# A nanobody interface on an IS200-like transposase domain

The target was a bacterial protein containing an IS200-like transposase domain, and the sequence used may represent only one domain of it.

Target sequence: MSNIPQRWHEENQWYFVTVVTFGRDPWLREEKNANLLMQCFREERKIHPFRVGALTILPDHWHCILRPLSGHLGKVIGSVKKRMWHQRREHEPKLGEI

Starting binder, a nanobody (VHH) of 123 residues: QVKLEESGGGSVQAGGSLRLSCAASGHIGRIIESGWFRQVPGKEREGVARIDSGSGSTWYADSVRDRFTISQDNAKNTVYLQMNSLKLEDTAIYYCTLFLRESEGQFIIFDVWGQGTQVTVSS

The site combined a helical face, bearing target M38 and the basic R42, R45 and K46, with strand residues from target F50 to I57 and nearby loops. Numbering is sequential along each chain and follows no antibody scheme. All structures were predicted, and all binding outcomes were computed from them rather than measured.

At each step, a script made one or more swaps in the incumbent, the best binder up to that point.

## CDR3 and CDR1 across the strands and helix

Step 1 combined F107->L, I109->L and D111->F in CDR3, and our model estimated that these swaps greatly diminished binding. In the starting design, these positions formed backbone hydrogen bonds with target I57, L55 and V52, respectively. Binder F107 and I109 also covered target M38, while binder D111 formed a salt bridge with target R45. The variant could not be placed reliably, and the cost of reshaping the hydrophobic pair could not be separated from that of removing the acid.

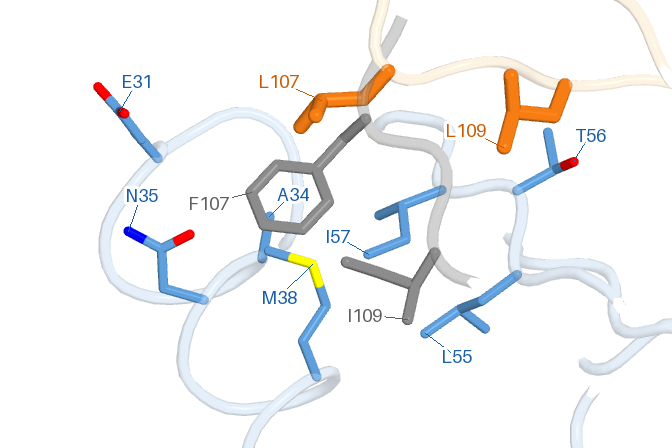
F107->L and I109->L are shown with old side chains gray, new ones orange and target residues, including M38, L55 and I57, blue. Throughout, dashed lines are the polar contacts of just the one model drawn; only those that persist from model to model count as bonds in the text.

In step 2, incorporating F99->S was predicted to reduce affinity sharply. This CDR3 phenylalanine had rested against target R42, R45 and V52, spanning helix and strand. No dependable pose emerged with serine, whose small polar side chain probably could not fill the space between them.

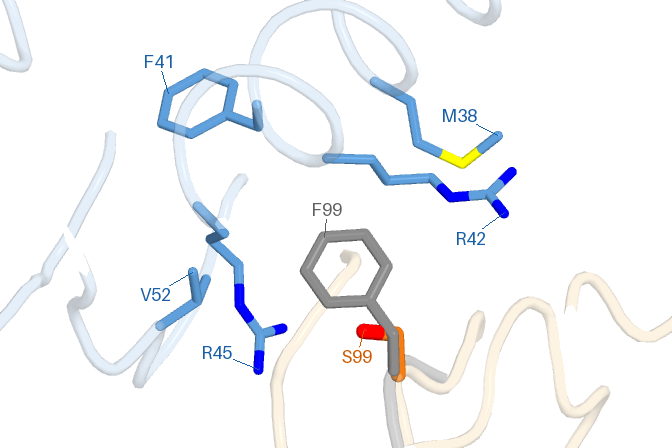
F99->S is overlaid on the earlier pose beside target M38, F41, R42, R45 and V52.

For step 3, comprising E33->S, I108->G and D111->L, the computed affinity marked a steep decline from the incumbent. Binder E33, in CDR1, had paired with target R42, and binder I108 had leaned on target T56. With binder D111 also replaced, acidic partners for the basic helix were stripped away. That was a plausible cause, although the binding geometry was uncertain and the swaps came together.

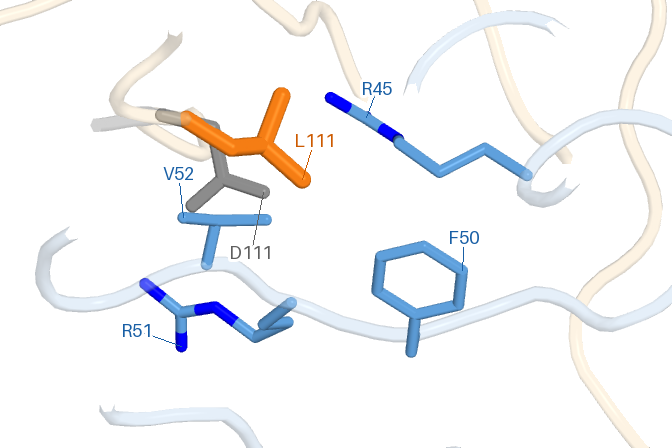
D111->L is superposed on the earlier pose near target R45, F50, R51 and V52.

The I32->W variant of step 4 was expected to bind far less tightly than the incumbent. The CDR1 isoleucine had fitted against target M38 and R42. An indole may have been too bulky there, but no trustworthy pose was available to confirm crowding.

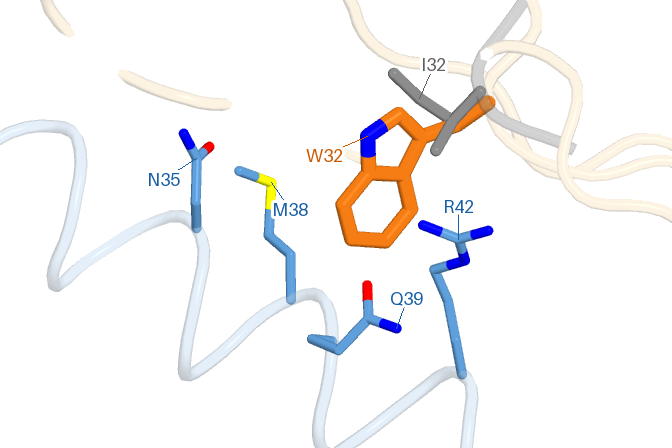
I32->W is shown with target N35, M38, Q39 and R42.

Step 5 introduced F99->V, I109->V and D111->E, and the variant's predicted affinity decreased greatly. The valines offered less surface where binder F99 had met target R42 and V52 and binder I109 had met target M38 and L55. Glutamate kept the charge that had paired with target R45 but extended it by a methylene. Even these fairly conservative swaps, taken together, left the complex without a well-defined arrangement.

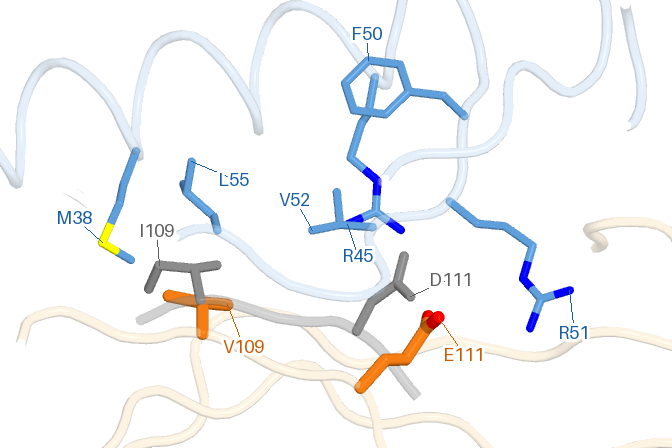
D111->E and I109->V appear with target residues including M38, R45, V52 and L55.

Our model estimated that R50->D, F107->N and D111->I, made together in step 6, severely diminished binding. Binder R50, in CDR2, had lain against target K46 and near the like charge of target R45, so an acid there was chemically reasonable. However, the variant also gave up the ring beside target A34 and I57 and the existing salt bridge to target R45. Its placement was unreliable, and any benefit of the charge reversal remained hidden.

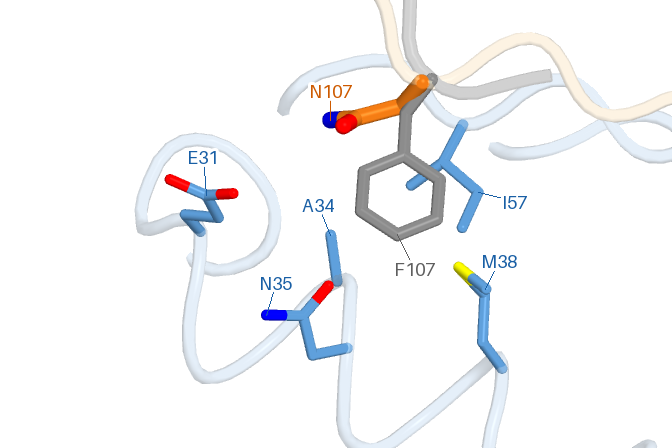
F107->N is shown among target E31, A34, N35, M38 and I57.

Incorporating D111->L alone, in step 7, was predicted to cause a large loss of affinity. Besides pairing with target R45, the aspartate had contacted target R51 and hydrogen-bonded through its side chain to the backbone of target V52. Leucine has a similar branched shape but can form neither polar interaction, and it yielded no credible pose. The carboxylate therefore appeared important, and its removal could have sufficed to explain step 3.

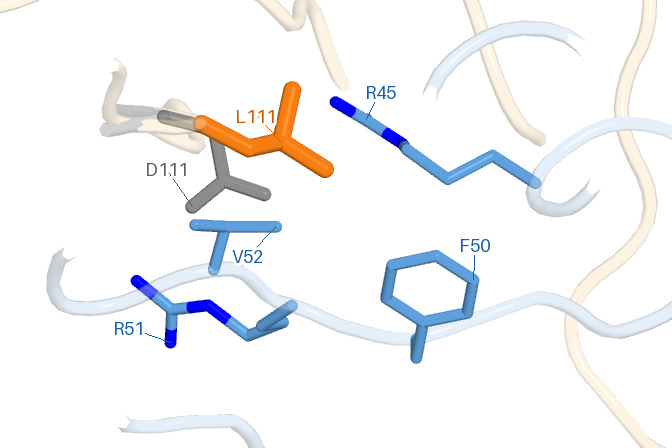
D111->L is laid onto the earlier pose with target R45, F50, R51 and V52.

For E33->R, in step 8, the modelled affinity fell far below the incumbent's. The swap replaced a salt-bridge partner of target R42 with another positive charge. Repulsion from the basic helix was the likely explanation, although the variant's contacts could not be established.

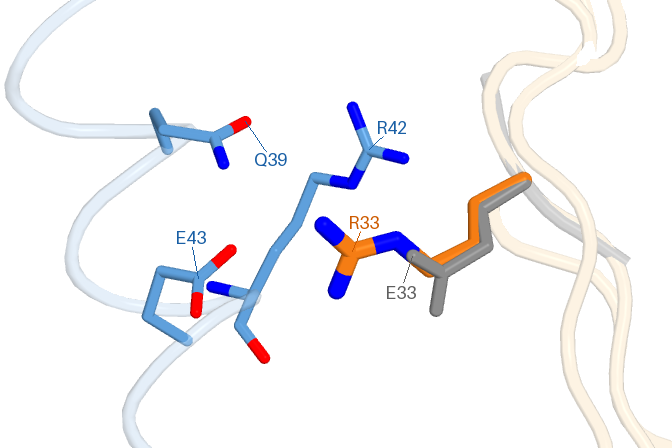
E33->R is overlaid on the earlier pose beside target Q39, R42 and E43.

The I32->R variant of step 9 was predicted to bind much less tightly than the incumbent. A long cation replaced the compact hydrophobic group next to target M38 and R42, and the pose became uncertain. Together with the tryptophan result, this suggested a position intolerant of large side chains, with charge perhaps adding to the penalty.

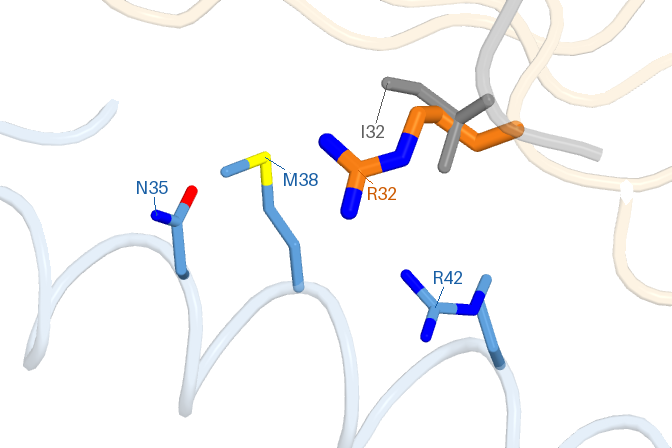
I32->R is shown with target N35, M38 and R42.

With I109->G, in step 10, computed affinity for the target decreased sharply. Glycine retained the backbone hydrogen bond to target L55 but lost the side-chain packing against target M38 and L55. Nearby, binder F107 lost touch with target A34 and N35 and met target L55 instead. Backbone pairing apparently needed the support of a side chain covering this hydrophobic patch, and glycine's flexibility may also have loosened CDR3.

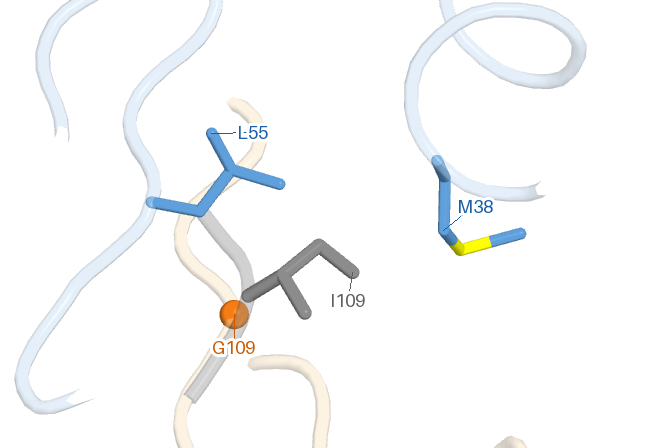
I109->G is shown beside target M38 and L55.

## CDR2 and the basic face of the helix

Step 11 brought together I32->H, R50->I and D52->E, which our model estimated to diminish binding. Histidine kept the contact with target M38 but not R42, while isoleucine still touched target K46 and removed the like charge near target R45. The longer acid at binder position 52 preserved the salt bridge to target R42 but approached target E43. This new repulsion, or the reduced CDR1 packing, may have outweighed any relief at binder position 50.

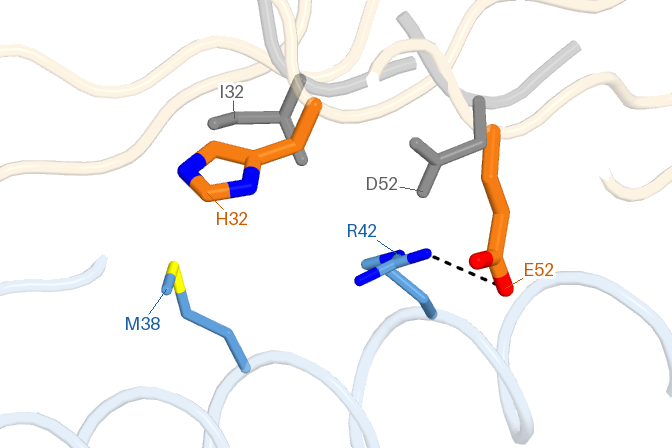
I32->H and D52->E appear with target M38 and R42.

In step 12, incorporating R50->Y was predicted to boost affinity. Tyrosine lay against target K46 without bringing a positive charge close to target R45. Binder E33 gained a salt bridge to target K46, and binder D52 and D111 settled against target R42 and R45, respectively. A neutral ring probably suited the lysine's aliphatic stem while letting the surrounding acids engage the helix. This variant became the incumbent.

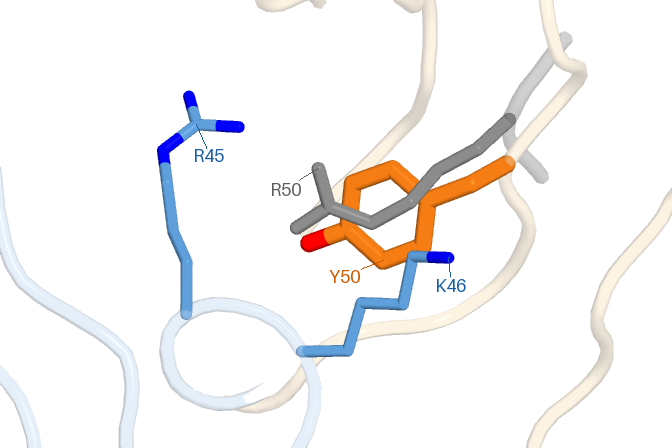
R50->Y is shown beside target R45 and K46.

For D52->S, F107->D and D111->N, in step 13, the affinity prediction was a large decline from the new incumbent. The swaps removed the acids that had paired with target R42, R45 and R51. They also put a carboxylate where binder F107 had touched hydrophobic target residues and the acidic target E31. No reliable pose resulted, so lost salt bridges and a misplaced charge both remained possible causes.

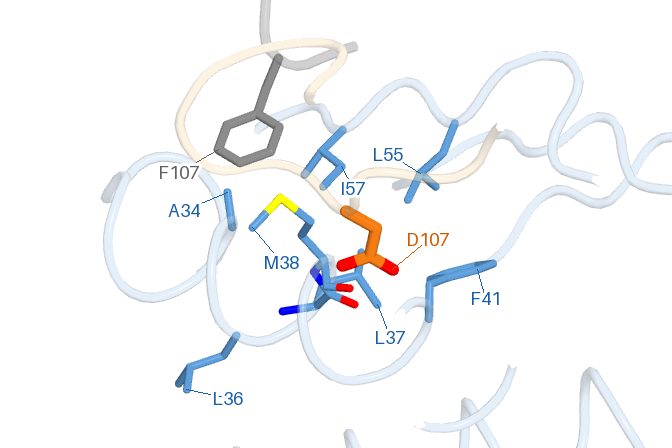
F107->D is superposed on the earlier pose among target residues including A34, M38, L55 and I57.

The Y50->F variant of step 14 was expected to bind more tightly than the incumbent. Without its hydroxyl, the ring still rested on target K46. Binder F37, in the framework, now reached that lysine too, and binder F99 reached target M38, although binder D111 lost its salt bridge to target R51. The position seemed to need a nonpolar ring more than a hydrogen-bonding group, and the phenylalanine was carried forward.

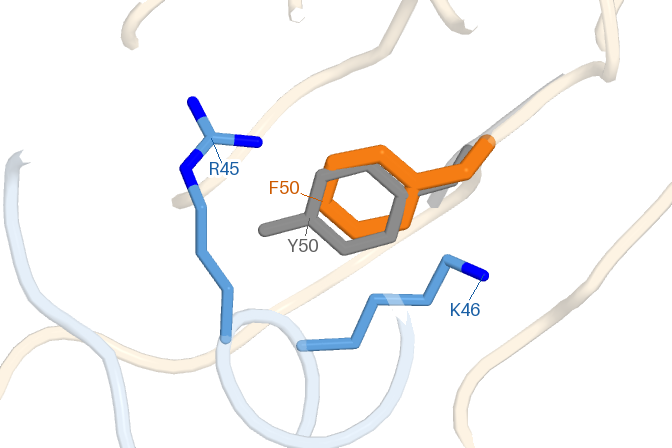
Y50->F is shown with target R45 and K46.

## CDR3 from its base to its tip

Step 15 made the swap T97->Y, and predicted affinity decreased. At the base of CDR3, threonine and tyrosine alike touched target R45 and hydrogen-bonded to it. Elsewhere, binder I32 gained contact with target R42, but binder F37, D52 and I108 lost packing against target K46, R42 and T56, respectively. The larger residue may have unsettled the interface while adding no new interaction of its own.

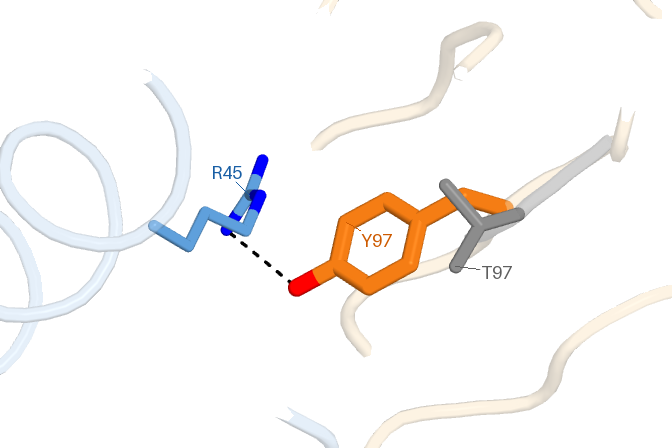
T97->Y is shown next to target R45.

Our model estimated that Q106->P, in step 16, left binding essentially unchanged. The CDR3 glutamine had only grazed target T56 and L58, and proline made no persistent contact, consistent with a peripheral position. The incumbent kept its glutamine.

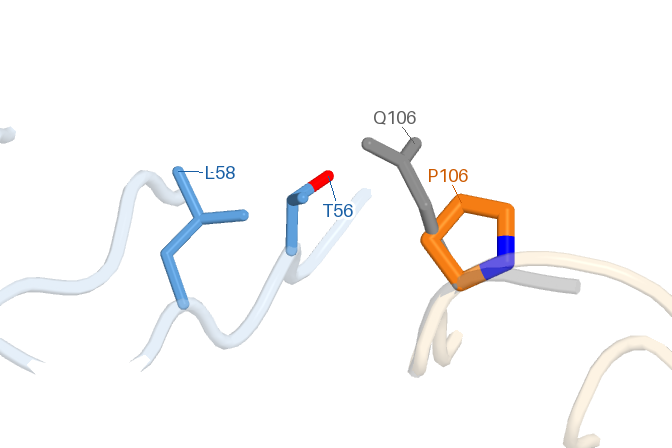
Q106->P appears with target T56 and L58.

Incorporating F50->R, F107->Y and I109->F in step 17 was predicted to reduce affinity. The restored arginine still touched target K46, but binder E33 lost its salt bridge to that lysine, and binder F37 lost contact with target R45 and K46. Binder Y107 no longer met target N35 or M38, whereas binder F109 added target I57 to its neighbors. Steps 12 and 14 made the arginine a likely contributor, leaving the separate effects of the CDR3 rings unresolved.

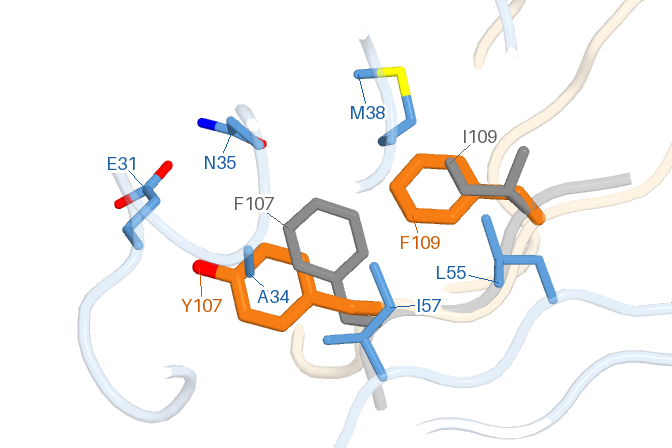
F107->Y and I109->F are shown among target E31, A34, N35, M38, L55 and I57.

For step 18, which combined G105->S, I108->K and I109->Y, the computed affinity marked an improvement over the incumbent. Binder S105, like the glycine, had no lasting target contact, and binder K108 still lay against target T56. Binder Y109 preserved the packing with target M38 and L55 and the backbone bond to the latter. Elsewhere, binder I32 and F99 gained contact with target R42 and V52, respectively, while some other packing around target R42 and R45 disappeared. Tyrosine may have covered the hydrophobic patch more fully, but the contacts did not clearly explain the gain or single out a swap. All three were retained.

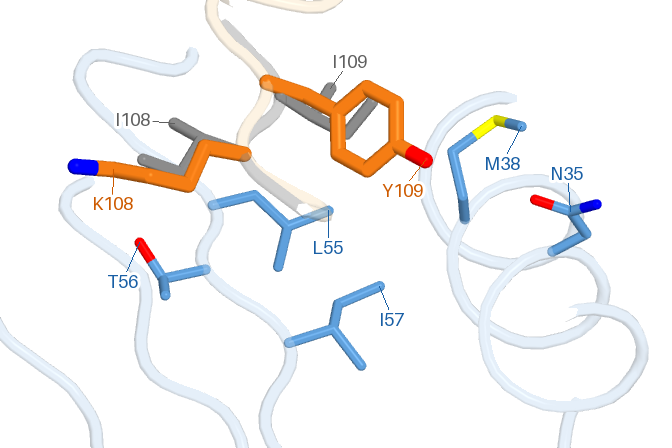
I109->Y and I108->K appear with target N35, M38, L55, T56 and I57.

In step 19, the variant carrying W59->G, F110->V and D111->G was predicted to bind far less tightly than the incumbent. Removing the CDR2 tryptophan ended its contact with target K46. Binder V110 rested on target G53, which the phenylalanine had only brushed. Binder G111 kept the backbone pairing with target V52 but lost every side-chain interaction, including the salt bridge to target R45. That loss echoed step 7, although the missing tryptophan may also have mattered.

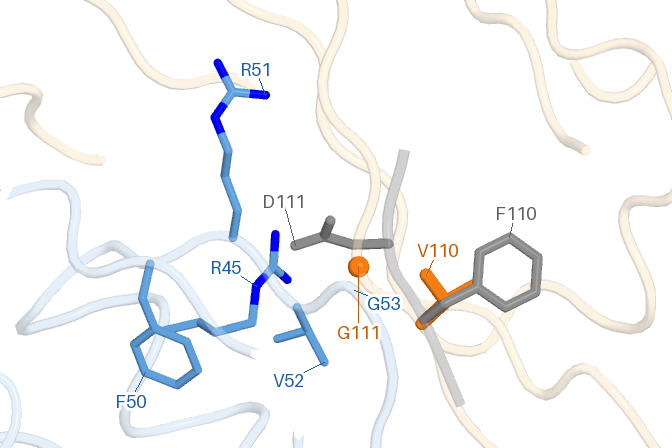
D111->G and F110->V are shown with target R45, F50, R51, V52 and G53.

## The interface as a whole

The best design overall came from step 18. It differed from the start by R50->F, G105->S, I108->K and I109->Y, had a confidently modelled interface, and was predicted to bind far better than the starting nanobody.

Final sequence: QVKLEESGGGSVQAGGSLRLSCAASGHIGRIIESGWFRQVPGKEREGVAFIDSGSGSTWYADSVRDRFTISQDNAKNTVYLQMNSLKLEDTAIYYCTLFLRESESQFKYFDVWGQGTQVTVSS

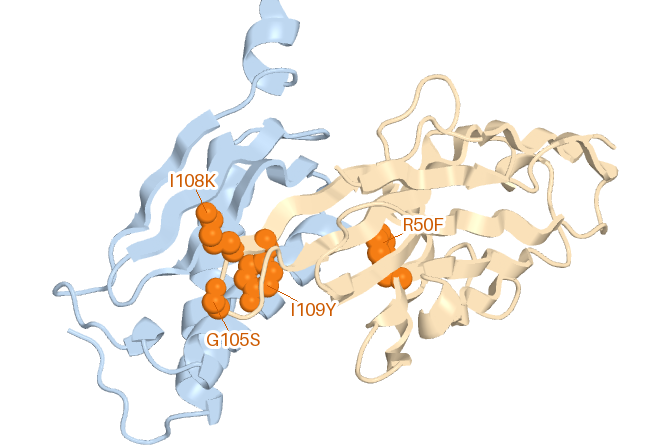
The final complex is shown with the target pale blue, the binder pale orange and side chains that differ from the start as orange spheres.

The predictions favored a binder whose CDR3 backbone paired with the target's strand residues through positions 107, 109 and 111, supported by suitable side chains. These were phenylalanine at 107, a substantial hydrophobic or aromatic residue at 109 over target M38 and L55, and aspartate at 111 facing target R45. The case for binder F107 was less direct, since it was never swapped alone. Against the helix, the favored binder offered a compact hydrophobic I32, an aromatic F99, acids at 33 and 52 for target R42, and a neutral ring at 50 beside target K46, with phenylalanine preferred to tyrosine.

The predictions disfavored positive charge at binder positions 32, 33 and 50, bulky rings at 32 and 97, very small residues at 99 and 109, and every variant that replaced binder D111.